Mutations at the interface of a nanobody with a Terriglobia amidohydrolase

The starting design was a 125-residue nanobody (VHH) that lay across several strands and loops of an amidohydrolase from Terriglobia. All structures and binding effects described here were computed, and experiments would be needed to confirm them. Residues are numbered sequentially along each chain, not by an antibody scheme.

Target sequence: MSRSILLLIAALLVSCGSPSAPSPVKVIVGAQLDPGHDRPRLEHSVIVIREGKFEAVGPQASTPVPKGAQITSGMGKLITPAPSSALIAAGEPADLVLRNAATKSAEMIMHDGEWLK

Starting nanobody sequence: QVQLQESGGGLVQAGGSLRLSCAASGRTSSVLAYGWFRKAPGKEREFVAAILLSIDRTYYADSVKGRFAFSRDNAKNTVYLQMNSLKPEDTAVYYCVAEDPDAKNSPGPDSGYYWGQGTQVTVSS

Predicted starting complex, target first:
């Protein structure tokens, strides 16, 4: 009885020790944001990305930035949806384009919360 | 309503150091971040370093991380950029910036920013 229970506990502990480390929380601070779906543009945004999804999207003045997040400066940048028909909002997949705000040229792309280039 | 006065630029040999200063004055209560940008000839303006005031956190462009250190003196309302191990590619005009949603002095991508006049940094090889 006791040895069978101990073996089950040991198997569960080994299984719990196998998961890969979670990705760091990322935040983009200060970008202009066109969230899509005819929602209003934000002039200074905070976008928090966790586990491949947007955790928070809102005005920089009222959207908390998690301590320890990996910060990307959005100052002078424009963020748009990827694809253009998508929505940048809490709960959505973390897909976006980071653009130069003056030229609109794409500079970086995020897919599933990871920067591609 | 925020004025920024930069100083500390100049000519320095590669491997050398400079310290930039930026004194902020005026109504600073709504400022969200202070930062440094740079503009080199033939290149677009690029982010260098900033402090996010809400969590008192400094952060840097990858190209300067480990070489540049951002700091501030709240009593003097001044921010600094300590630039060490300078390289010729660091040559640029350096601008102090204050991110402030009340700054409505420029339309477009500079909306919400107060900018200093810039200070030249030249790194000779």
């Amino acid at each position: 009885m006791s040895r069978s229970i101990l073996l089950l506990i040991a198997a569960l502990l080994v299984s719990c020790g196998s998961p890969s480390a979670p990705s760091p929380v990322k935040v983009i601070v200060g970008a202009q944001l066109d969230p899509g779906h005819d929602r209003p543009r934000l002039e200074h945004s905070v976008i928090v990305i966790r586990e491949g999804k947007f955790e928070a999207v809102g005005p920089q003045a009222s959207t908390p930035v998690p301590k320890g997040a990996q910060i990307t400066s959005g100052m002078g940048k424009l963020i748009t949806p990827a694809p253009s028909s998508a929505l940048i909002a809490a709960g959505e997949p973390a897909d976006l384009v980071l653009r130069n705000a003056a030229t609109k040229s794409a500079e970086m792309i995020m897919h599933d919360g990871e920067w591609l280039k | 309503q925020v004025q920024l006065q930069e100083s500390g630029g100049g000519l320095v040999q590669a491997g050398g150091s400079l310290r930039l200063s930026c004194a902020a004055s005026g109504r600073t209560s709504s400022v969200l971040a202070y930062g440094w940008f740079r503009k080199a000839p033939g290149k677009e303006r690029e982010f260098v370093a900033a402090i996010l005031l809400s969590i008192d956190r400094t952060y840097y462009a990858d190209s300067v991380k480990g070489r540049f250190a951002f700091s501030r003196d709240n009593a003097k309302n001044t921010v600094y950029l300590q630039m060490n191990s300078l390289k010729p590619e660091d040559t640029a005009v350096y601008y102090c910036v204050a991110e402030d949603p009340d700054a409505k002095n420029s339309p477009g991508p500079d909306s919400g920013y107060y900018w200093g006049q810039g200070t030249q940094v030249t790194v000779s090889s």

The nanobody's CDR1 touched target Gln60 and Ala61, while CDR2 covered a largely nonpolar patch around Val29, Val65 and Ile71. CDR3 reached across target Gln32, His44 and Met75, with binder Glu99 hydrogen-bonded to His44 and Gln60. From the framework, Phe37 and Phe47 rested against target Met75 and Ser73, respectively. Each step mutated the baseline, meaning the best design up to that point.

The first step was G108R in CDR3, where the glycine backbone had hydrogen-bonded to target Gln32. The variant was predicted to perform far worse than the baseline. It could not be placed reliably on the target, so its contacts were unknown. The loop may have needed glycine's flexibility or small size.

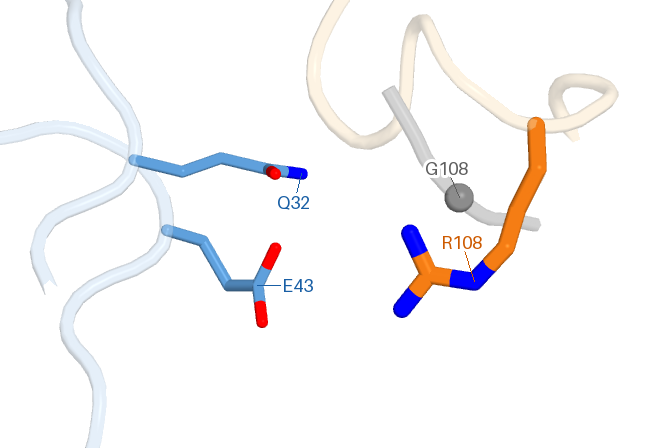
G108R overlaid on the baseline pose near target Gln32 and Glu43, with the old side chain gray, the new one orange and target residues blue. These views use one predicted model apiece and draw its polar contacts as dashes; the text goes by what most predictions agree on, which may be fewer bonds.

Step 2 combined L32A/I55F/G112D. Leu32 in CDR1 had contacted target Gln60 and Ala61, Ile55 in CDR2 had rested on Val65, and Gly112 in CDR3 had grazed His44. Computed affinity declined sharply, and no dependable binding mode emerged. The loss could not be assigned to any one mutation.

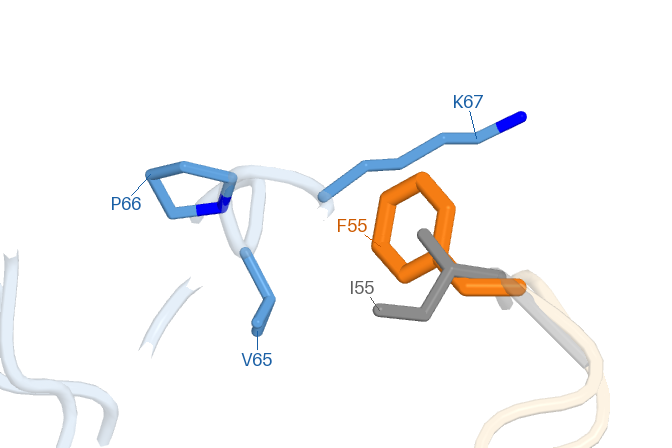
I55F overlaid on the baseline pose near target Val65, Pro66 and Lys67.

Step 3 tested G112D alone, at the glycine bordering target His44. The binder was predicted to hold the target much more loosely, and its position was uncertain. With the surrounding residues as they stood, the loop perhaps could not accommodate a charged side chain.

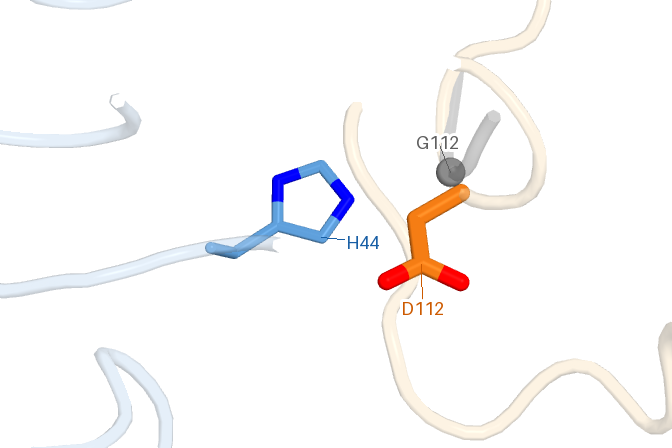
G112D overlaid on the baseline pose beside target His44.

Step 4 introduced S111Y in CDR3, where the serine backbone had hydrogen-bonded to target His44. Predicted binding was greatly reduced, with no clear pose. A bulky ring may have kept the loop backbone from approaching the histidine.

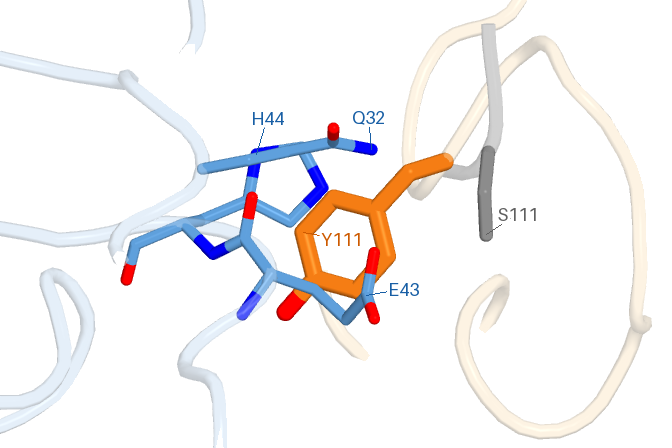
S111Y overlaid on the baseline pose near target Gln32, Glu43 and His44.

Step 5 made L52Y in CDR2, replacing a leucine that lay against target Val29 and Val65. The mutation was expected to lower affinity substantially, and the complex was poorly defined. The longer, more polar side chain apparently did not fit this particular arrangement of the interface.

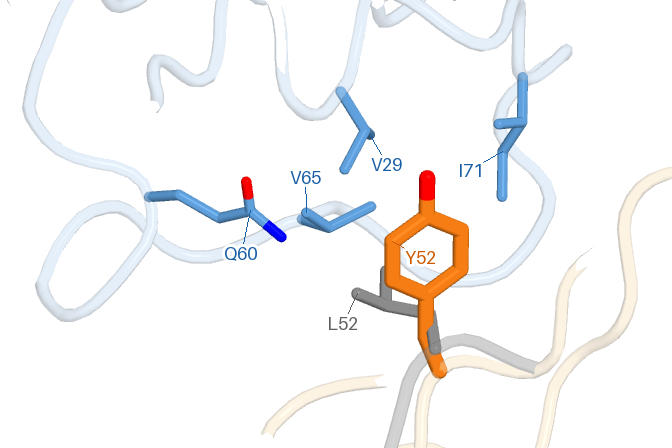
L52Y overlaid on the baseline pose among target Val29, Gln60, Val65 and Ile71.

Step 6 was L32I, at the leucine touching target Gln60 and Ala61. The modelled variant performed far worse than the baseline and lacked a settled orientation. Isoleucine is about as large and hydrophobic as leucine but branches closer to the backbone, so shape probably mattered here.

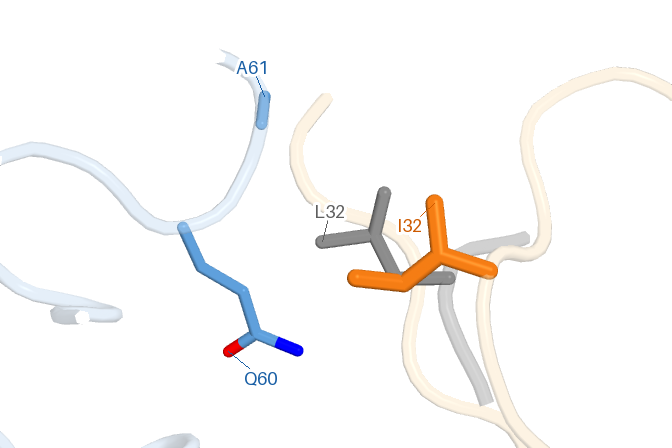
L32I overlaid on the baseline pose beside target Gln60 and Ala61.

Step 7 combined L52K/Y59K/S111G. Leu52 had contacted target Val29 and Val65, Tyr59 in CDR2 had covered Ile71 and Ser73, and the Ser111 backbone had bonded to His44. In silico, affinity fell steeply, and no trustworthy pose remained. Placing lysines against a largely nonpolar patch was a plausible cause, although the glycine could also have contributed.

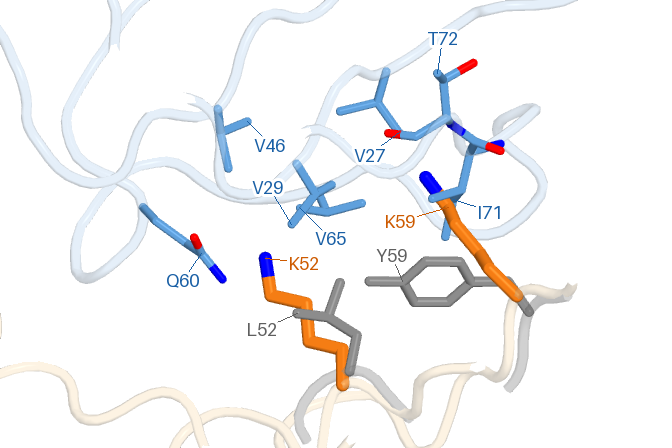
Y59K and L52K overlaid on the baseline pose near target Val29, Val65, Ile71 and Thr72.

Step 8 introduced R57Y in CDR2. The arginine had hydrogen-bonded to the backbone of target Ala69 and lain along Ile71. The binder was predicted to hold on more loosely than the baseline, a clear but less severe loss than the earlier ones. Its placement was unresolved, but tyrosine may have retained some packing while giving up the hydrogen bond.

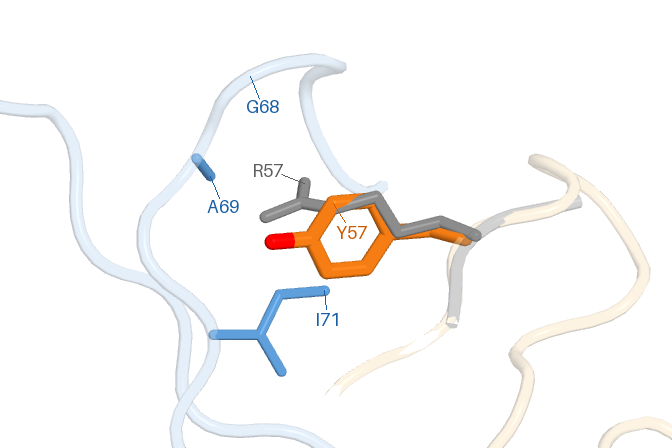
R57Y overlaid on the baseline pose near target Gly68, Ala69 and Ile71.

Step 9 made L32W/S111N/Y113N. Leu32 had touched target Gln60 and Ala61, and Ser111 had bonded to His44. Tyr113 in CDR3 had contacted His44 and Met75 and hydrogen-bonded to the Gly30 backbone. Computed binding was much reduced, with no credible pose. Crowding by tryptophan or loss of the tyrosine ring could have been responsible, but the effects were not separated.

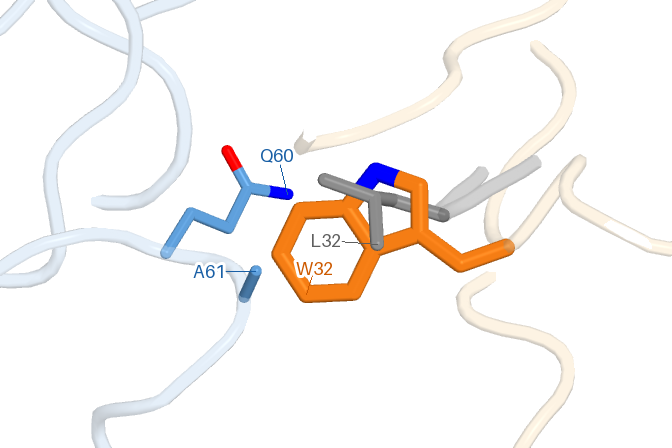
L32W overlaid on the baseline pose beside target Gln60 and Ala61.

Step 10 tried R57L at the arginine that met target Ala69 and Ile71. A large drop in affinity was predicted, and the binding mode was uncertain. Leucine could not supply the hydrogen bond and presumably offered too little packing in exchange.

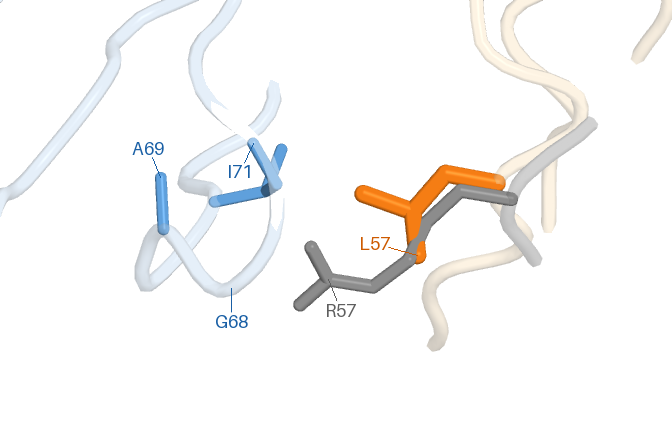
R57L near target Gly68, Ala69 and Ile71.

Step 11 combined L32F/L52Y/G112T, at positions facing target Gln60 and Ala61, Val29 and Val65, and His44, respectively. The variant was predicted to perform far worse and did not dock convincingly. The two added mutations thus failed to offset the loss seen with L52Y alone.

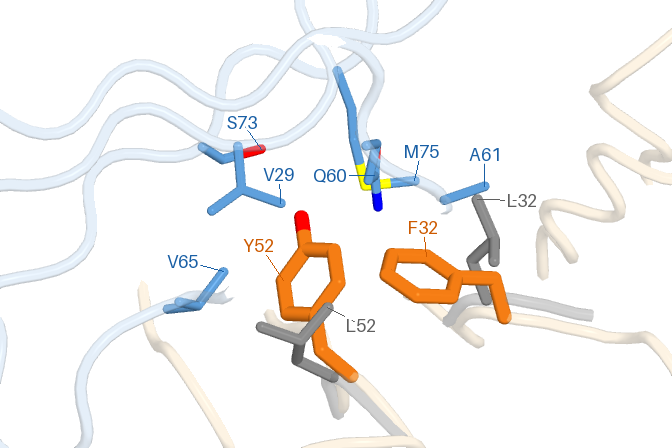
L52Y and L32F overlaid on the baseline pose near target Val29, Gln60, Ala61 and Val65.

Step 12 made R57V/Y59V/V97F. Arg57 had met target Ala69 and Ile71, Tyr59 had covered Ile71 and Ser73, and Val97 in CDR3 had only brushed Met75. Modelled affinity declined markedly, leaving no reliable pose. The short valines may have left Ile71 uncovered, though crowding by phenylalanine was also possible.

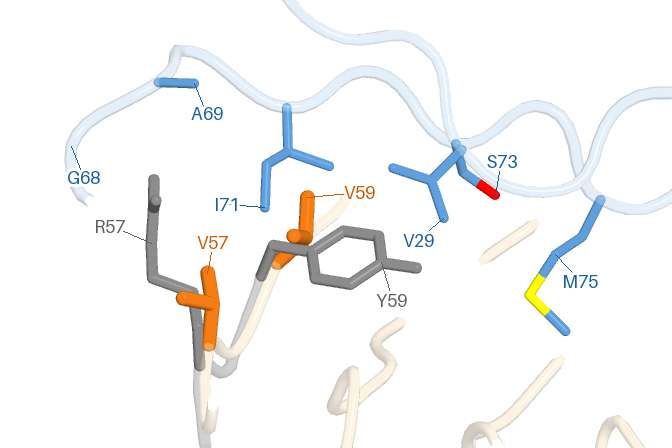
Y59V and R57V overlaid on the baseline pose near target Ala69, Ile71 and Ser73.

Step 13 combined R57Y/S106T/G112S. Arg57 had contacted target Ala69 and Ile71, Ser106 in CDR3 had no persistent partner, and Gly112 had skimmed His44. The predicted hold on the target was much looser than that of the baseline, which was still the starting design. Without a well-defined complex, the cause remained unclear.

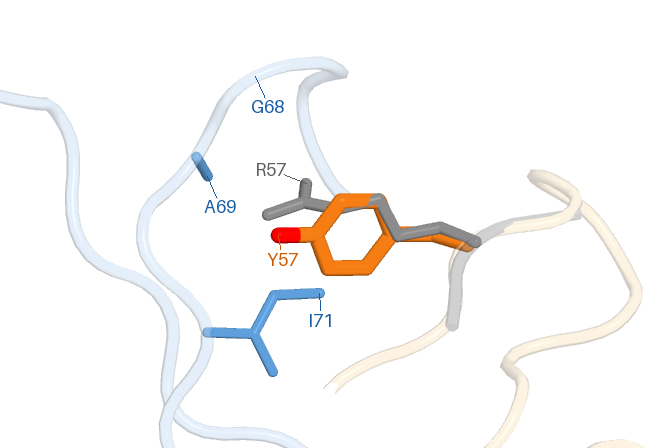
R57Y overlaid on the baseline pose near target Gly68, Ala69 and Ile71.

Step 14 brought together L52Y/R57Y/G112D. It replaced the leucine on target Val29 and Val65, the arginine at Ala69 and Ile71, and the glycine beside His44. Predicted binding improved greatly, and this variant became the baseline.

Tyr52 lay against target Val29 and Ser73, hydrogen-bonding to the Val29 backbone and to Ser73. Tyr57 kept the Ile71 contact without the bond to Ala69. Asp112 contacted and hydrogen-bonded to His44, despite sitting near the like charge of target Glu43. Elsewhere, binder Ala50, Tyr59 and Pro101 gained contacts with Met75, Thr72 and His44, respectively. Binder Leu32 lost its contact with Ala61, Phe47 with Ser73, and Tyr113 with His44. Each mutation had been unfavorable alone, so together they probably allowed a slightly shifted fit that none could support singly.

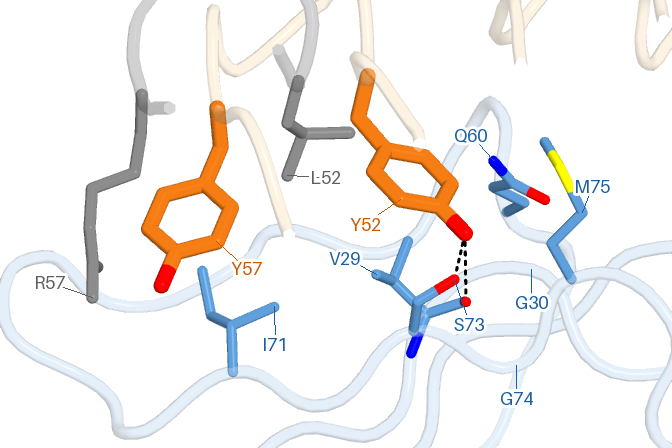
L52Y and R57Y near target Val29, Gly30, Ile71 and Ser73.

Step 15 was the reversion Y52L, at the tyrosine that contacted and hydrogen-bonded to target Val29 and Ser73. It was expected to lower affinity severely, and the pose became indeterminate. Leucine has neither the ring nor the hydroxyl, and the new fit evidently depended on tyrosine here, even though the starting design had favored leucine.

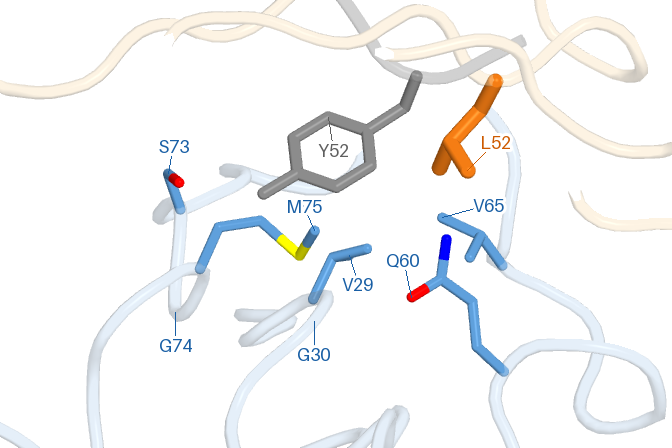
Y52L near target Val29, Val65 and Ser73.

Step 16 introduced Y59D, where the tyrosine had spanned target Ile71, Thr72 and Ser73. The variant was predicted to perform far worse than the baseline and could not be positioned with confidence. A short, charged side chain was probably a poor substitute for a broad ring lying along this strand.

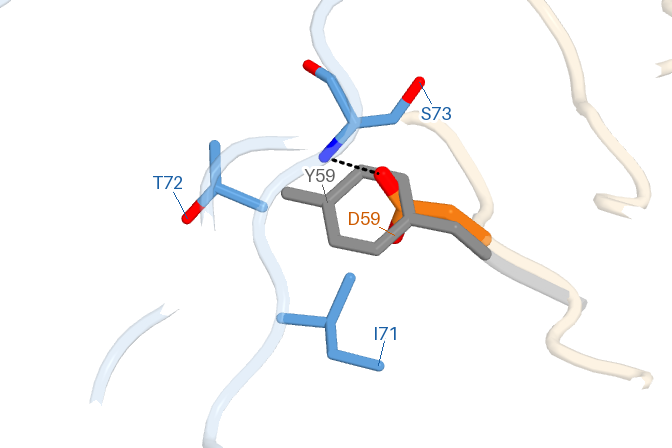
Y59D beside target Ile71, Thr72 and Ser73.

Step 17 made Y113F. In this baseline, the tyrosine rested on target Met75 and hydrogen-bonded to the Gly76 backbone. Computed affinity declined sharply. Phenylalanine contacted Met75 and Gly76, but the hydrogen bond was gone. Binder Glu99 also lost its bond to Gln60, and Pro101 its contact with His44. Since only a hydroxyl had been removed, that group likely helped hold CDR3 in place.

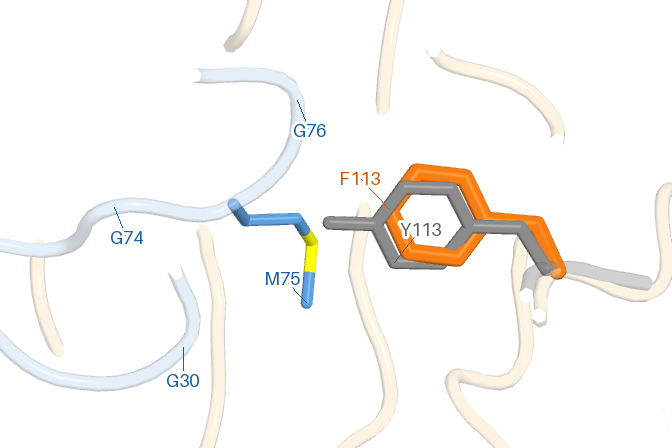
Y113F near target Gly30, Gly74, Met75 and Gly76.

Step 18 introduced S54R in CDR2, where the serine had made no lasting contact with the target. The binder was predicted to hold on much more tightly, and the mutation was kept. Arg54 hydrogen-bonded to the backbone of target Gln60, Ala61 and Thr63 and lay against Ala61, which binder Leu32 also touched again. Arginine's length and hydrogen-bond donors probably let it engage loop carbonyls beyond the reach of serine.

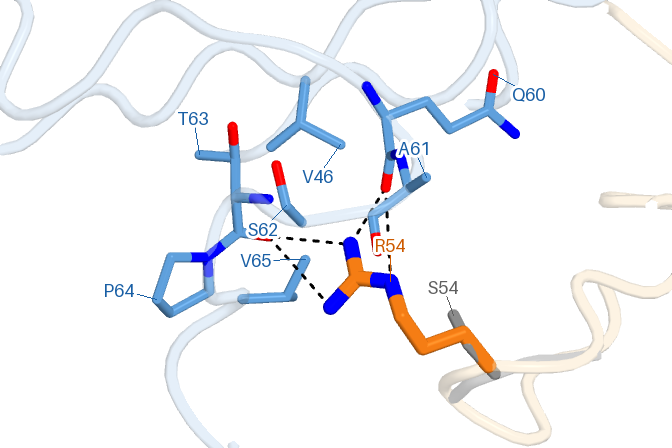
S54R beside the target loop running from Gln60 to Val65.

The best design overall carried L52Y/S54R/R57Y/G112D. It was predicted to bind far better than the starting design, and its interface was modelled with confidence.

Final nanobody sequence: QVQLQESGGGLVQAGGSLRLSCAASGRTSSVLAYGWFRKAPGKEREFVAAIYLRIDYTYYADSVKGRFAFSRDNAKNTVYLQMNSLKPEDTAVYYCVAEDPDAKNSPGPDSDYYWGQGTQVTVSS

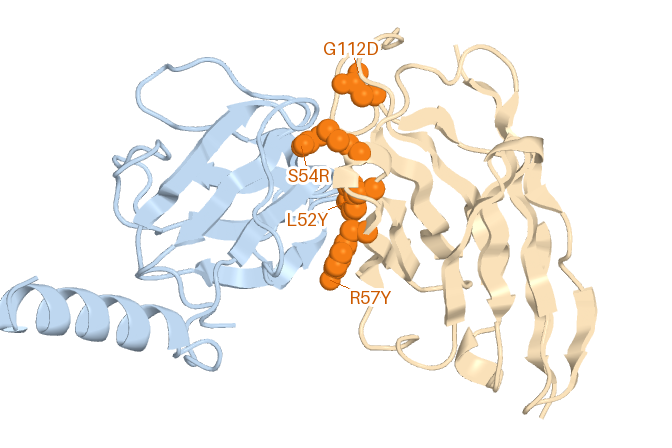
The final complex, with the target pale blue, the binder pale orange and the side chains that differ from the start shown as orange spheres.

Overall, the predictions favored aromatic side chains over the target's nonpolar surface, anchored by hydrogen bonds to its exposed backbone. Binder Tyr52, Tyr57 and Tyr59 covered target Val29 and the strand from Ile71 to Ser73. Binder Tyr113 needed its hydroxyl at Gly76 and surrounded Met75 together with Phe37, Phe47 and Ala50. The target loop from Gln60 to Thr63 suited a long hydrogen-bond donor at binder position 54, with Leu32 alongside and Ile55 on nearby Val65. Target His44 was met by the binder's acidic Glu99 and Asp112.

The predictions argued against replacing binder Leu32, putting short or charged residues at position 59, or, as tested in the starting design, adding bulk at positions 108 and 111. They also argued against introducing Tyr52, Tyr57 or Asp112 separately, since these residues were favored only as a set.